# Side-chain chemistry at the surface of a cold shock protein

A binder for this site must cover exposed aromatic and aliphatic side chains on a set of strands, while also accommodating the charged groups and backbone of the neighbouring loops and helices. The target is a CspA-family cold shock protein from Rhodobacterales, and the binder is an 82-residue helical miniprotein. All structures and binding outcomes here are computed predictions, not measurements.

Target sequence: MLGLVLWFNPEARVGMIWCDDQGPLAFLAPEVDLPHGREALDCGDQITFSVEMRDDVRYVRDVLSVTSAMGATDPREILAGYHSTREAESHLSIVA

Starting binder: MSKKKKKEYLKKLAKLEQAIENGEDWEEPMEEFIKEFFKENGGGFDEEIAKLIFDRGKTSPKSLIKLMKAIVEYLAEEEEEQ

Predicted structure:
């Protein structure tokens, strides 16, 4: 599954991931190894990952790849791109 | 995060959980908690990111609370371990 890092705390190595299936946010715990010896993620990074459900929380299980936000900007702009490519008809926030 | 701050966050999360269960007005207080959390625990405050988290999380509000509890526990453990 593809996700976008919305927030990451480098001290505790925990993060919140927006999931491209438009389901619940995923939690990245410090026990999860990052590929290529990475120790941290940044807001706006994109990851490919697997999840598992624990206690009604979507936990990141494996992180398979990380694409840095080079050339990518704000997570809000990246998320708008996800919605456009997957849901080409409407802008969700405009319906209100 | 200090033990005092951990207890404050967990207390706020428990109140939010109870409000959800009781059908009380929980959405505004939950968004405020998320904004406060990121302001205190994230590099730089970003209200738009907090809104994205809240907008996605409010579709499964109990799950969001459990996720926030997990984050609080990890933040507190790292500080005590060091």

Each design mutates the running best, initially the starting binder. Residues belong to the binder unless marked as the target's.

## 1. F38->L + F45->P + R56->N

F38 rests on target W7 and M16, and F45 has no stable partner. R56 lies against target W18, Q22 and L25, hydrogen-bonding to the Q22 backbone. The predicted affinity is essentially unaltered, so the starting binder stays. L38 retains target W7, P45 remains unengaged, and N56 hydrogen-bonds to target W18, perhaps offsetting the lost contacts.

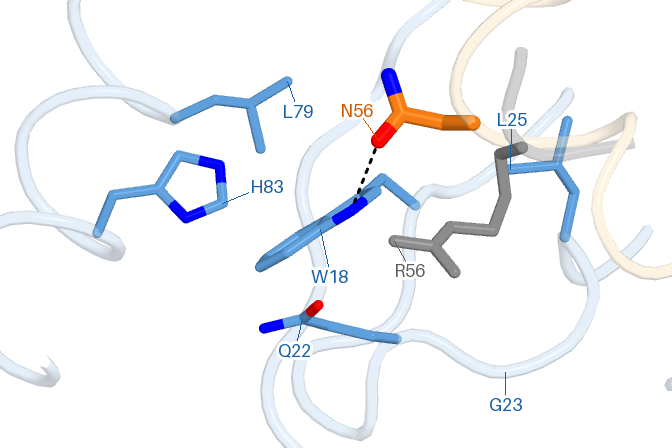
R56->N near target W18, Q22 and L25, with the old side chain gray, the new one orange and target residues blue. These views use one predicted model apiece and draw its polar contacts as dashes; only those that persist from model to model count as bonds in the text.

## 2. R56->S + S60->F

R56 again gives up its place by target W18, Q22 and L25, while loop residue S60 only grazes target P24. My guess from the prediction is that binding is unchanged, and neither mutation is kept. S56 makes little contact, but F60 covers target G23 and P24, so a loss and a gain may cancel.

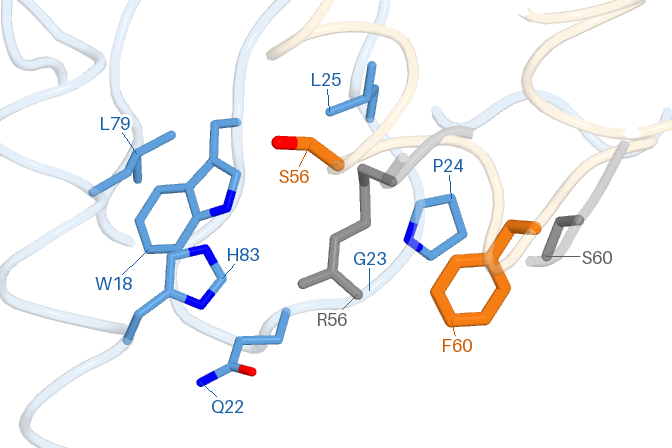
R56->S + S60->F near target W18, G23, P24 and L25.

## 3. I49->F + R56->N + S60->F + E78->W

I49, in helix 3, touches target L6 and P75, and E78, in helix 4, touches target A12; R56 and S60 sit by the target's Q22–L25 stretch. This variant is predicted to be the stronger binder and becomes the running best.

F49 additionally reaches target C43, N56 hydrogen-bonds to target W18 and H83, and F60 covers target G23 and P24. W78 lies over target E11 and A12, hydrogen-bonding to the E11 backbone. The larger rings plausibly bury more surface, although no single mutation can be credited.

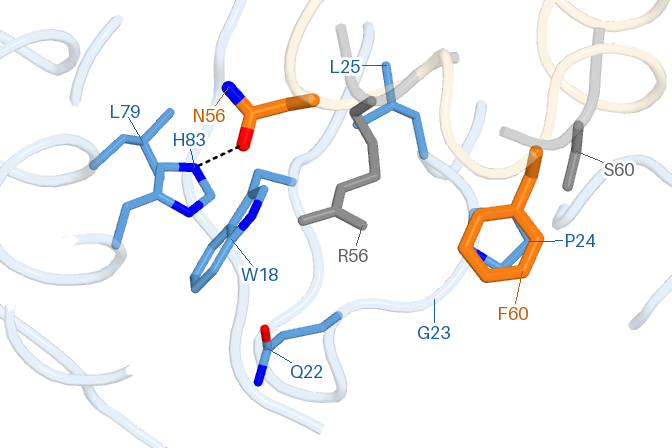
R56->N + S60->F near target W18, G23, P24 and H83.

## 4. F38->V + Y74->E + L75->I

F38 contacts target W7 and M16. Y74 spans target V14, F27 and P30 and hydrogen-bonds to target E31, while L75 brushes target N9, A12 and V14. These mutations render the binder more potent in the prediction, and all are carried forward.

V38 keeps target W7, which F37 now joins, and I75 settles on target A12 and V14. This closer nonpolar fit may outweigh the placement of E74, still on target V14 and P30, near the like charge of target E31.

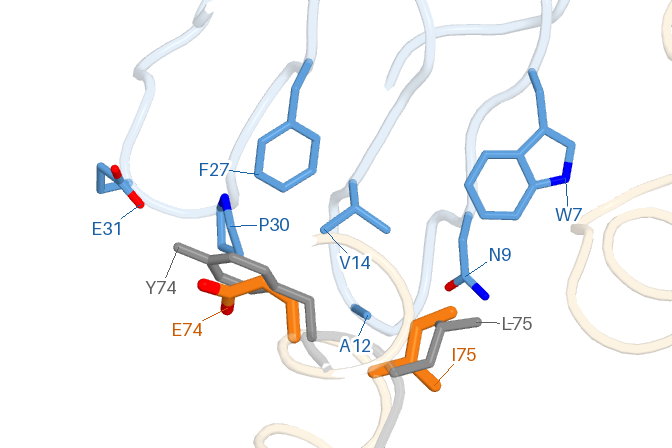
Y74->E + L75->I near target A12, V14, P30 and E31.

## 5. E48->F + T59->R

E48 forms a salt bridge with target R76 but sits near the acidic target D74; T59 has no steady contact. Predicted affinity improves, making this the running best.

F48 lies against target R76 and L79. R59 hydrogen-bonds to the target Q22 backbone and pairs with target E89. Elsewhere, G43 forms a backbone hydrogen bond with target F8, and N56 trades target W18 for the G23 backbone. Relieved repulsion, added burial and the new ion pair could each contribute.

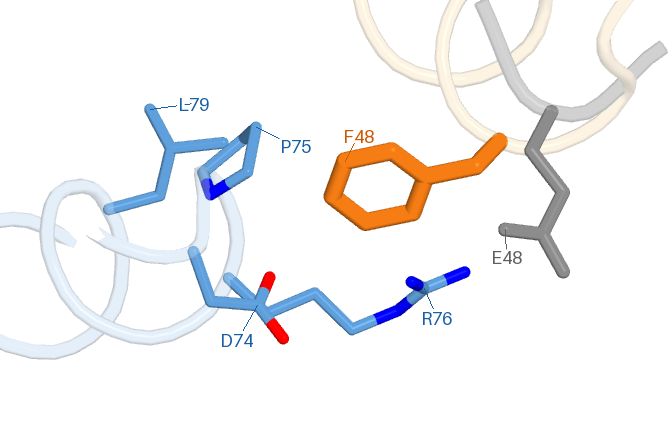
E48->F near target D74, R76 and L79.

## 6. L67->F + I71->M

In helix 4, L67 covers target M16, L25, A26 and F27, and I71 covers target W7, M16 and F27. I expect binding to be unchanged, so design 5 stands. Both replacements keep these partners and M71 adds target V14, although G43 loses its backbone bond. The patch apparently accepts somewhat different hydrophobic shapes.

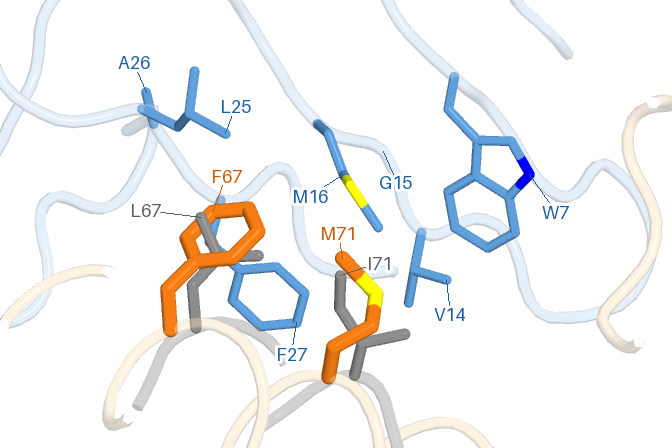
L67->F + I71->M near target W7, V14, M16 and F27.

## 7. L67->F + I71->M + Q82->N

The same substitutions over target M16 and F27 are joined by one at the terminal Q82, which has no lasting contact. The variant is modelled as neither stronger nor weaker and is not kept. Its contacts largely repeat design 6, and N82 stays unengaged, suggesting that this terminal change matters little.

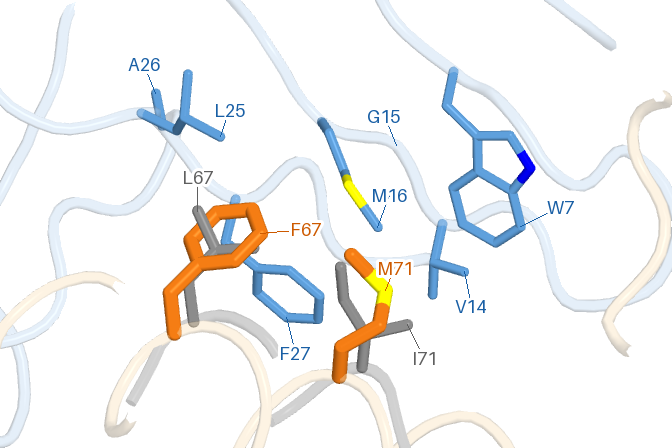
L67->F + I71->M near target M16, L25, A26 and F27.

## 8. D55->E + L67->F + E74->K

D55 skims target R86, L67 sits on the target's M16–F27 patch, and E74 touches target V14 and P30 beside E31. The mutations leave the binder about equally potent in the prediction and are set aside. F67 preserves the packing and K74 forms a salt bridge with target E31, but E55 approaches the acidic target E87. The electrostatic changes may offset each other.

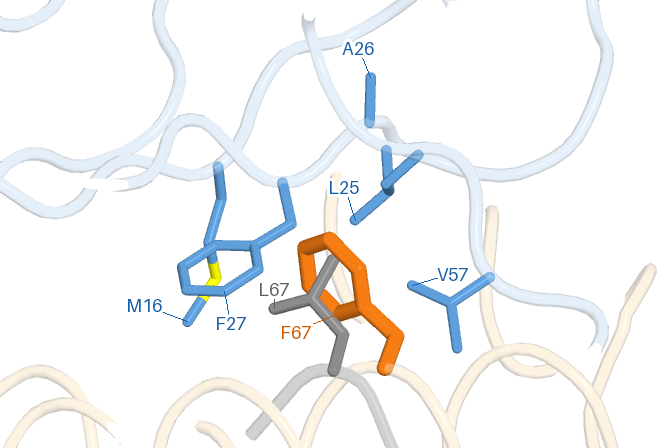
L67->F near target M16, L25, A26 and F27.

## 9. F60->N + L67->E + I71->W + E74->R

F60 covers target G23 and P24, L67 and I71 share target M16 and F27, and E74 meets target V14 and P30. Predicted affinity is severely compromised, and the design is discarded. No reliable binding arrangement emerges. A carboxylate on the nonpolar patch and crowding by tryptophan are plausible causes, but cannot be separated.

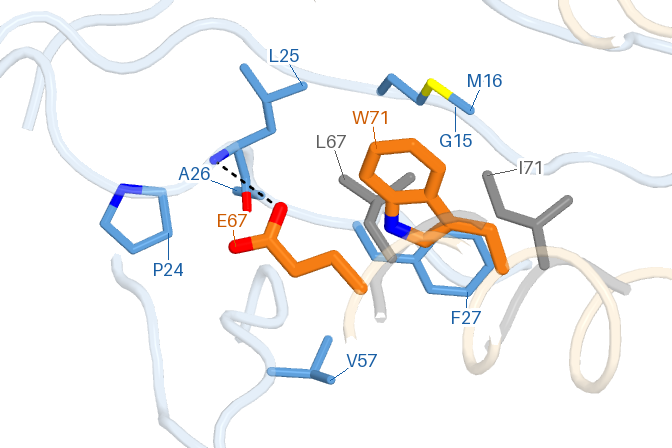
I71->W + L67->E near target M16, L25 and F27.

## 10. F49->I + K66->M + E74->L + I75->N

F49 contacts target L6, C43, G44 and P75, and K66 pairs with target D56. E74 and I75 flank target V14. My expectation is that these mutations weaken binding greatly, so none is kept.

The binder shifts: I49 retains only target C43, M66 cannot form the salt bridge, L74 meets target F27 and P30, and N75 disengages. Weakening several anchors together probably explains the loss.

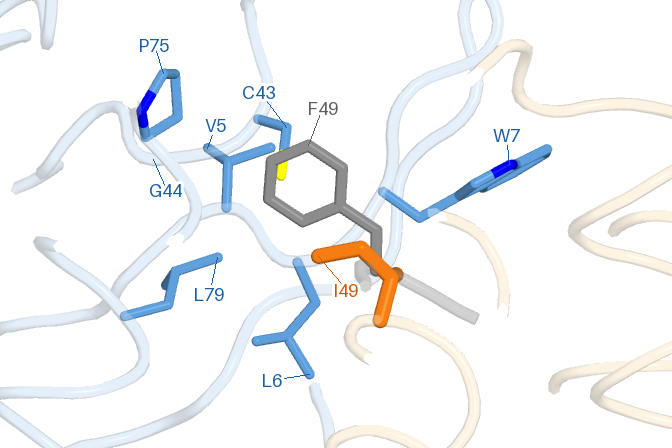
F49->I near target L6, C43, G44 and P75.

## 11. L52->I + I53->T + E74->D + W78->F

L52 touches target L6 and L79, and I53 touches target L6, M16 and L25. E74 meets target V14 and P30, and W78 bonds to the target E11 backbone. This variant is predicted to be much the weaker binder and is dropped.

I52 and D74 keep their packing partners, but T53 loses target L6, and F78 lacks the hydrogen-bonding indole NH. V38, N41 and G43 also release the target's W7–N9 strand, so the damage may extend beyond the mutated sites.

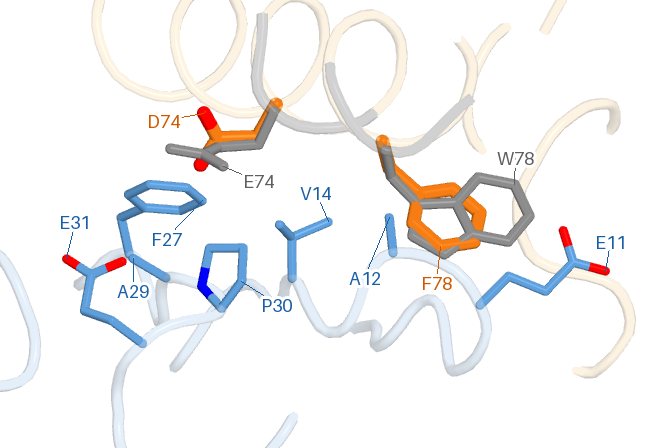
E74->D + W78->F near target E11, A12, V14 and P30.

## 12. N41->Q + F49->V + M68->R

N41 makes a backbone hydrogen bond to target N9, F49 sits between target L6 and P75, and M68 touches target M16. The mutations make the binder far less potent in the prediction and are not retained. Q41 bonds to target W7 instead, V49 reaches only target L6, and R68 brings charge beside target M16. Reduced burial and a poorly accommodated charge may both contribute.

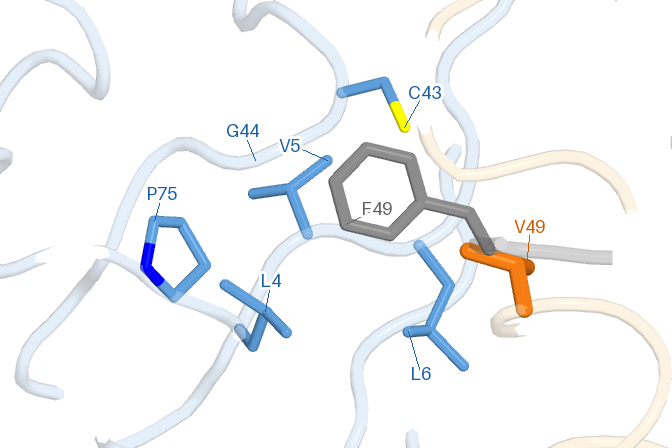
F49->V near target L6, C43, G44 and P75.

## 13. V38->E + G42->F + F48->E

V38 packs and hydrogen-bonds with target W7, G42 brushes target W7 and F8, and F48 rests on target R76 and L79. Predicted affinity is compromised, leaving design 5 in place. F42 gains target W7, but neither glutamate finds a steady partner and G43 loses target F8. The new ring apparently cannot repay these losses.

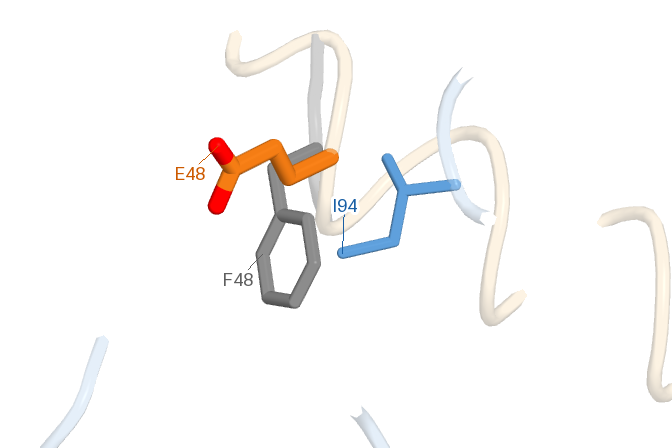
F48->E, with the old binder overlaid on the new pose and target I94 drawn.

## 14. N41->L + I71->V + E74->P + W78->D

N41 bonds to target N9, and I71 covers target W7, M16 and F27. E74 meets target V14 and P30, and W78 covers target E11 and A12. I expect a large loss of binding, and the mutations are discarded.

L41 moves to target W7, V71 loses target M16, and D78 disengages. P74 touches target A12 and V14, but proline may also distort helix 4, compounding the lost packing.

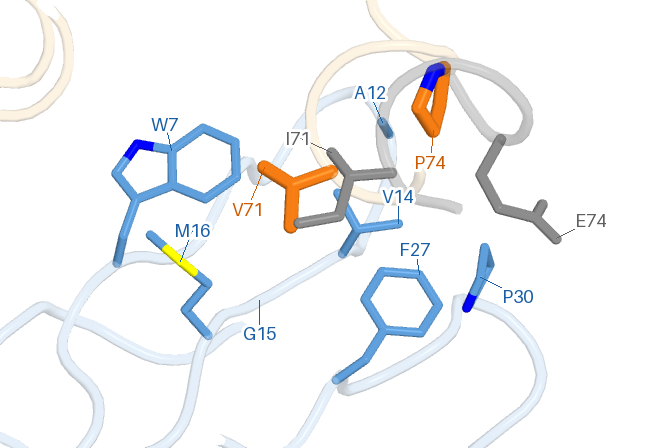
I71->V + E74->P near target W7, V14, M16 and F27.

## 15. F48->N + F49->Y + R59->K + S63->T

F48 contacts target R76 and L79, and F49 lies between target L6 and P75. R59 engages target Q22 and E89, and S63 touches target P24. The variant is computed to be neither stronger nor weaker, so design 5 remains.

Y49 preserves the ring's contacts and adds a hydrogen bond to the target T73 backbone. N48 touches target P75, K59 only grazes target Q22, and T63 keeps target P24. Tyrosine may compensate, or F48 and R59 may be dispensable.

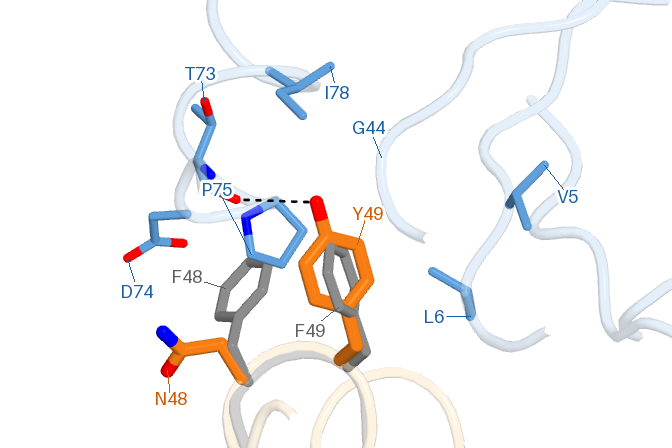
F49->Y + F48->N near target L6, T73 and P75.

## 16. L52->F + I75->F

L52 lies against target L6 and L79, and I75 against target A12 and V14. These mutations are predicted to render the binder far less potent and are not kept. The complex has no dependable pose. At least one site may be too tight for a phenyl ring.

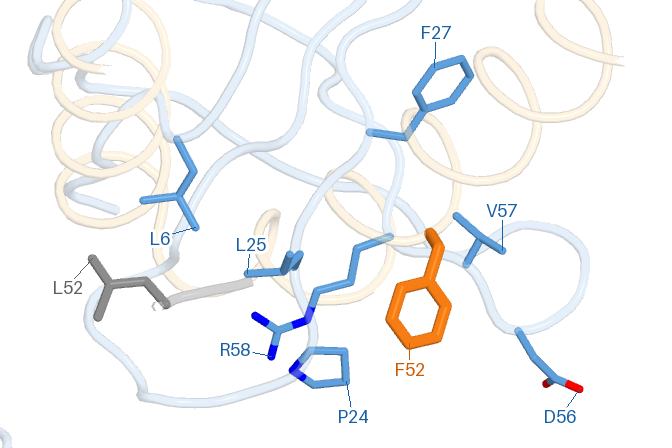
L52->F overlaid on the earlier design's pose, near target L6, L25 and F27.

## 17. G43->A + L64->F + L67->D + E74->Q

G43 bonds to the target F8 backbone, and L64 skims target L25. L67 covers the target's M16–F27 patch, and E74 meets target V14 and P30. Predicted affinity is compromised, and the design is set aside.

A43 loses the backbone bond, F64 finds no partner, and D67 largely leaves the patch, although Q74 adds target F27. As in design 9, an acid at position 67 seems poorly suited to this nonpolar surface.

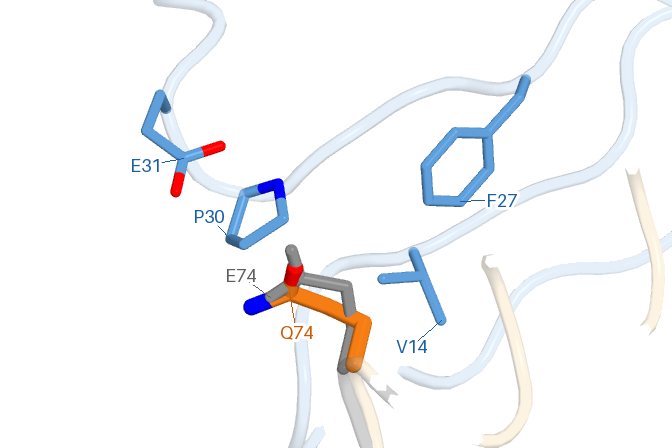
E74->Q near target V14, F27, P30 and E31.

## What the target wants from a binder

The overall best is design 5, predicted with a confident interface to bind far better than the starting binder. It carries F38->V + E48->F + I49->F + R56->N + T59->R + S60->F + Y74->E + L75->I + E78->W.

Final binder: MSKKKKKEYLKKLAKLEQAIENGEDWEEPMEEFIKEFVKENGGGFDEFFAKLIFDNGKRFPKSLIKLMKAIVEEIAEWEEEQ

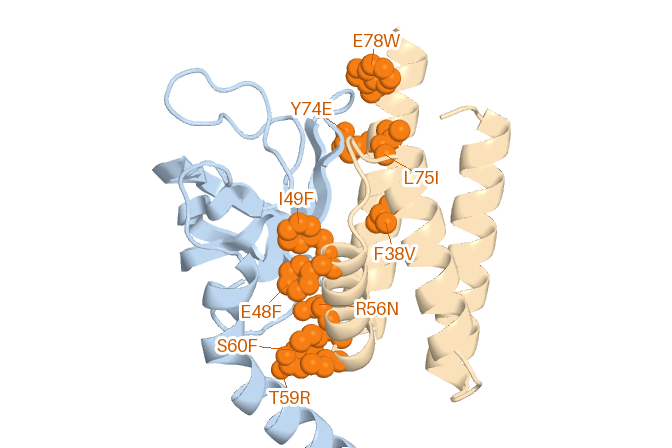
The final complex, with the target pale blue, the binder pale orange and side chains differing from the start as orange spheres.

The predictions favor a broad hydrophobic face, although the combined mutations leave individual contributions uncertain. In helix 3, they favor phenylalanine or tyrosine at 49, between target L6 and P75, supported by aliphatic L52 and I53. In helix 4, they favor leucine or phenylalanine at 67 and isoleucine or methionine at 71, over target M16 and F27. I75 fits target A12 and V14, while W78 offers both a ring and a hydrogen-bond donor to the target E11 loop.

Around this core, the favored arrangement keeps V38, N41 and G43 along the target's W7–N9 strand, F60 on target P24, and K66 paired with target D56. Positions 48, 56, 59 and 74 appear more permissive, with either charge tolerated at 74.

The predictions argue against acids at 67, smaller side chains at 49, simultaneous phenylalanines at 52 and 75, and combinations that strip away the packing and backbone hydrogen bonds at the edges of the interface.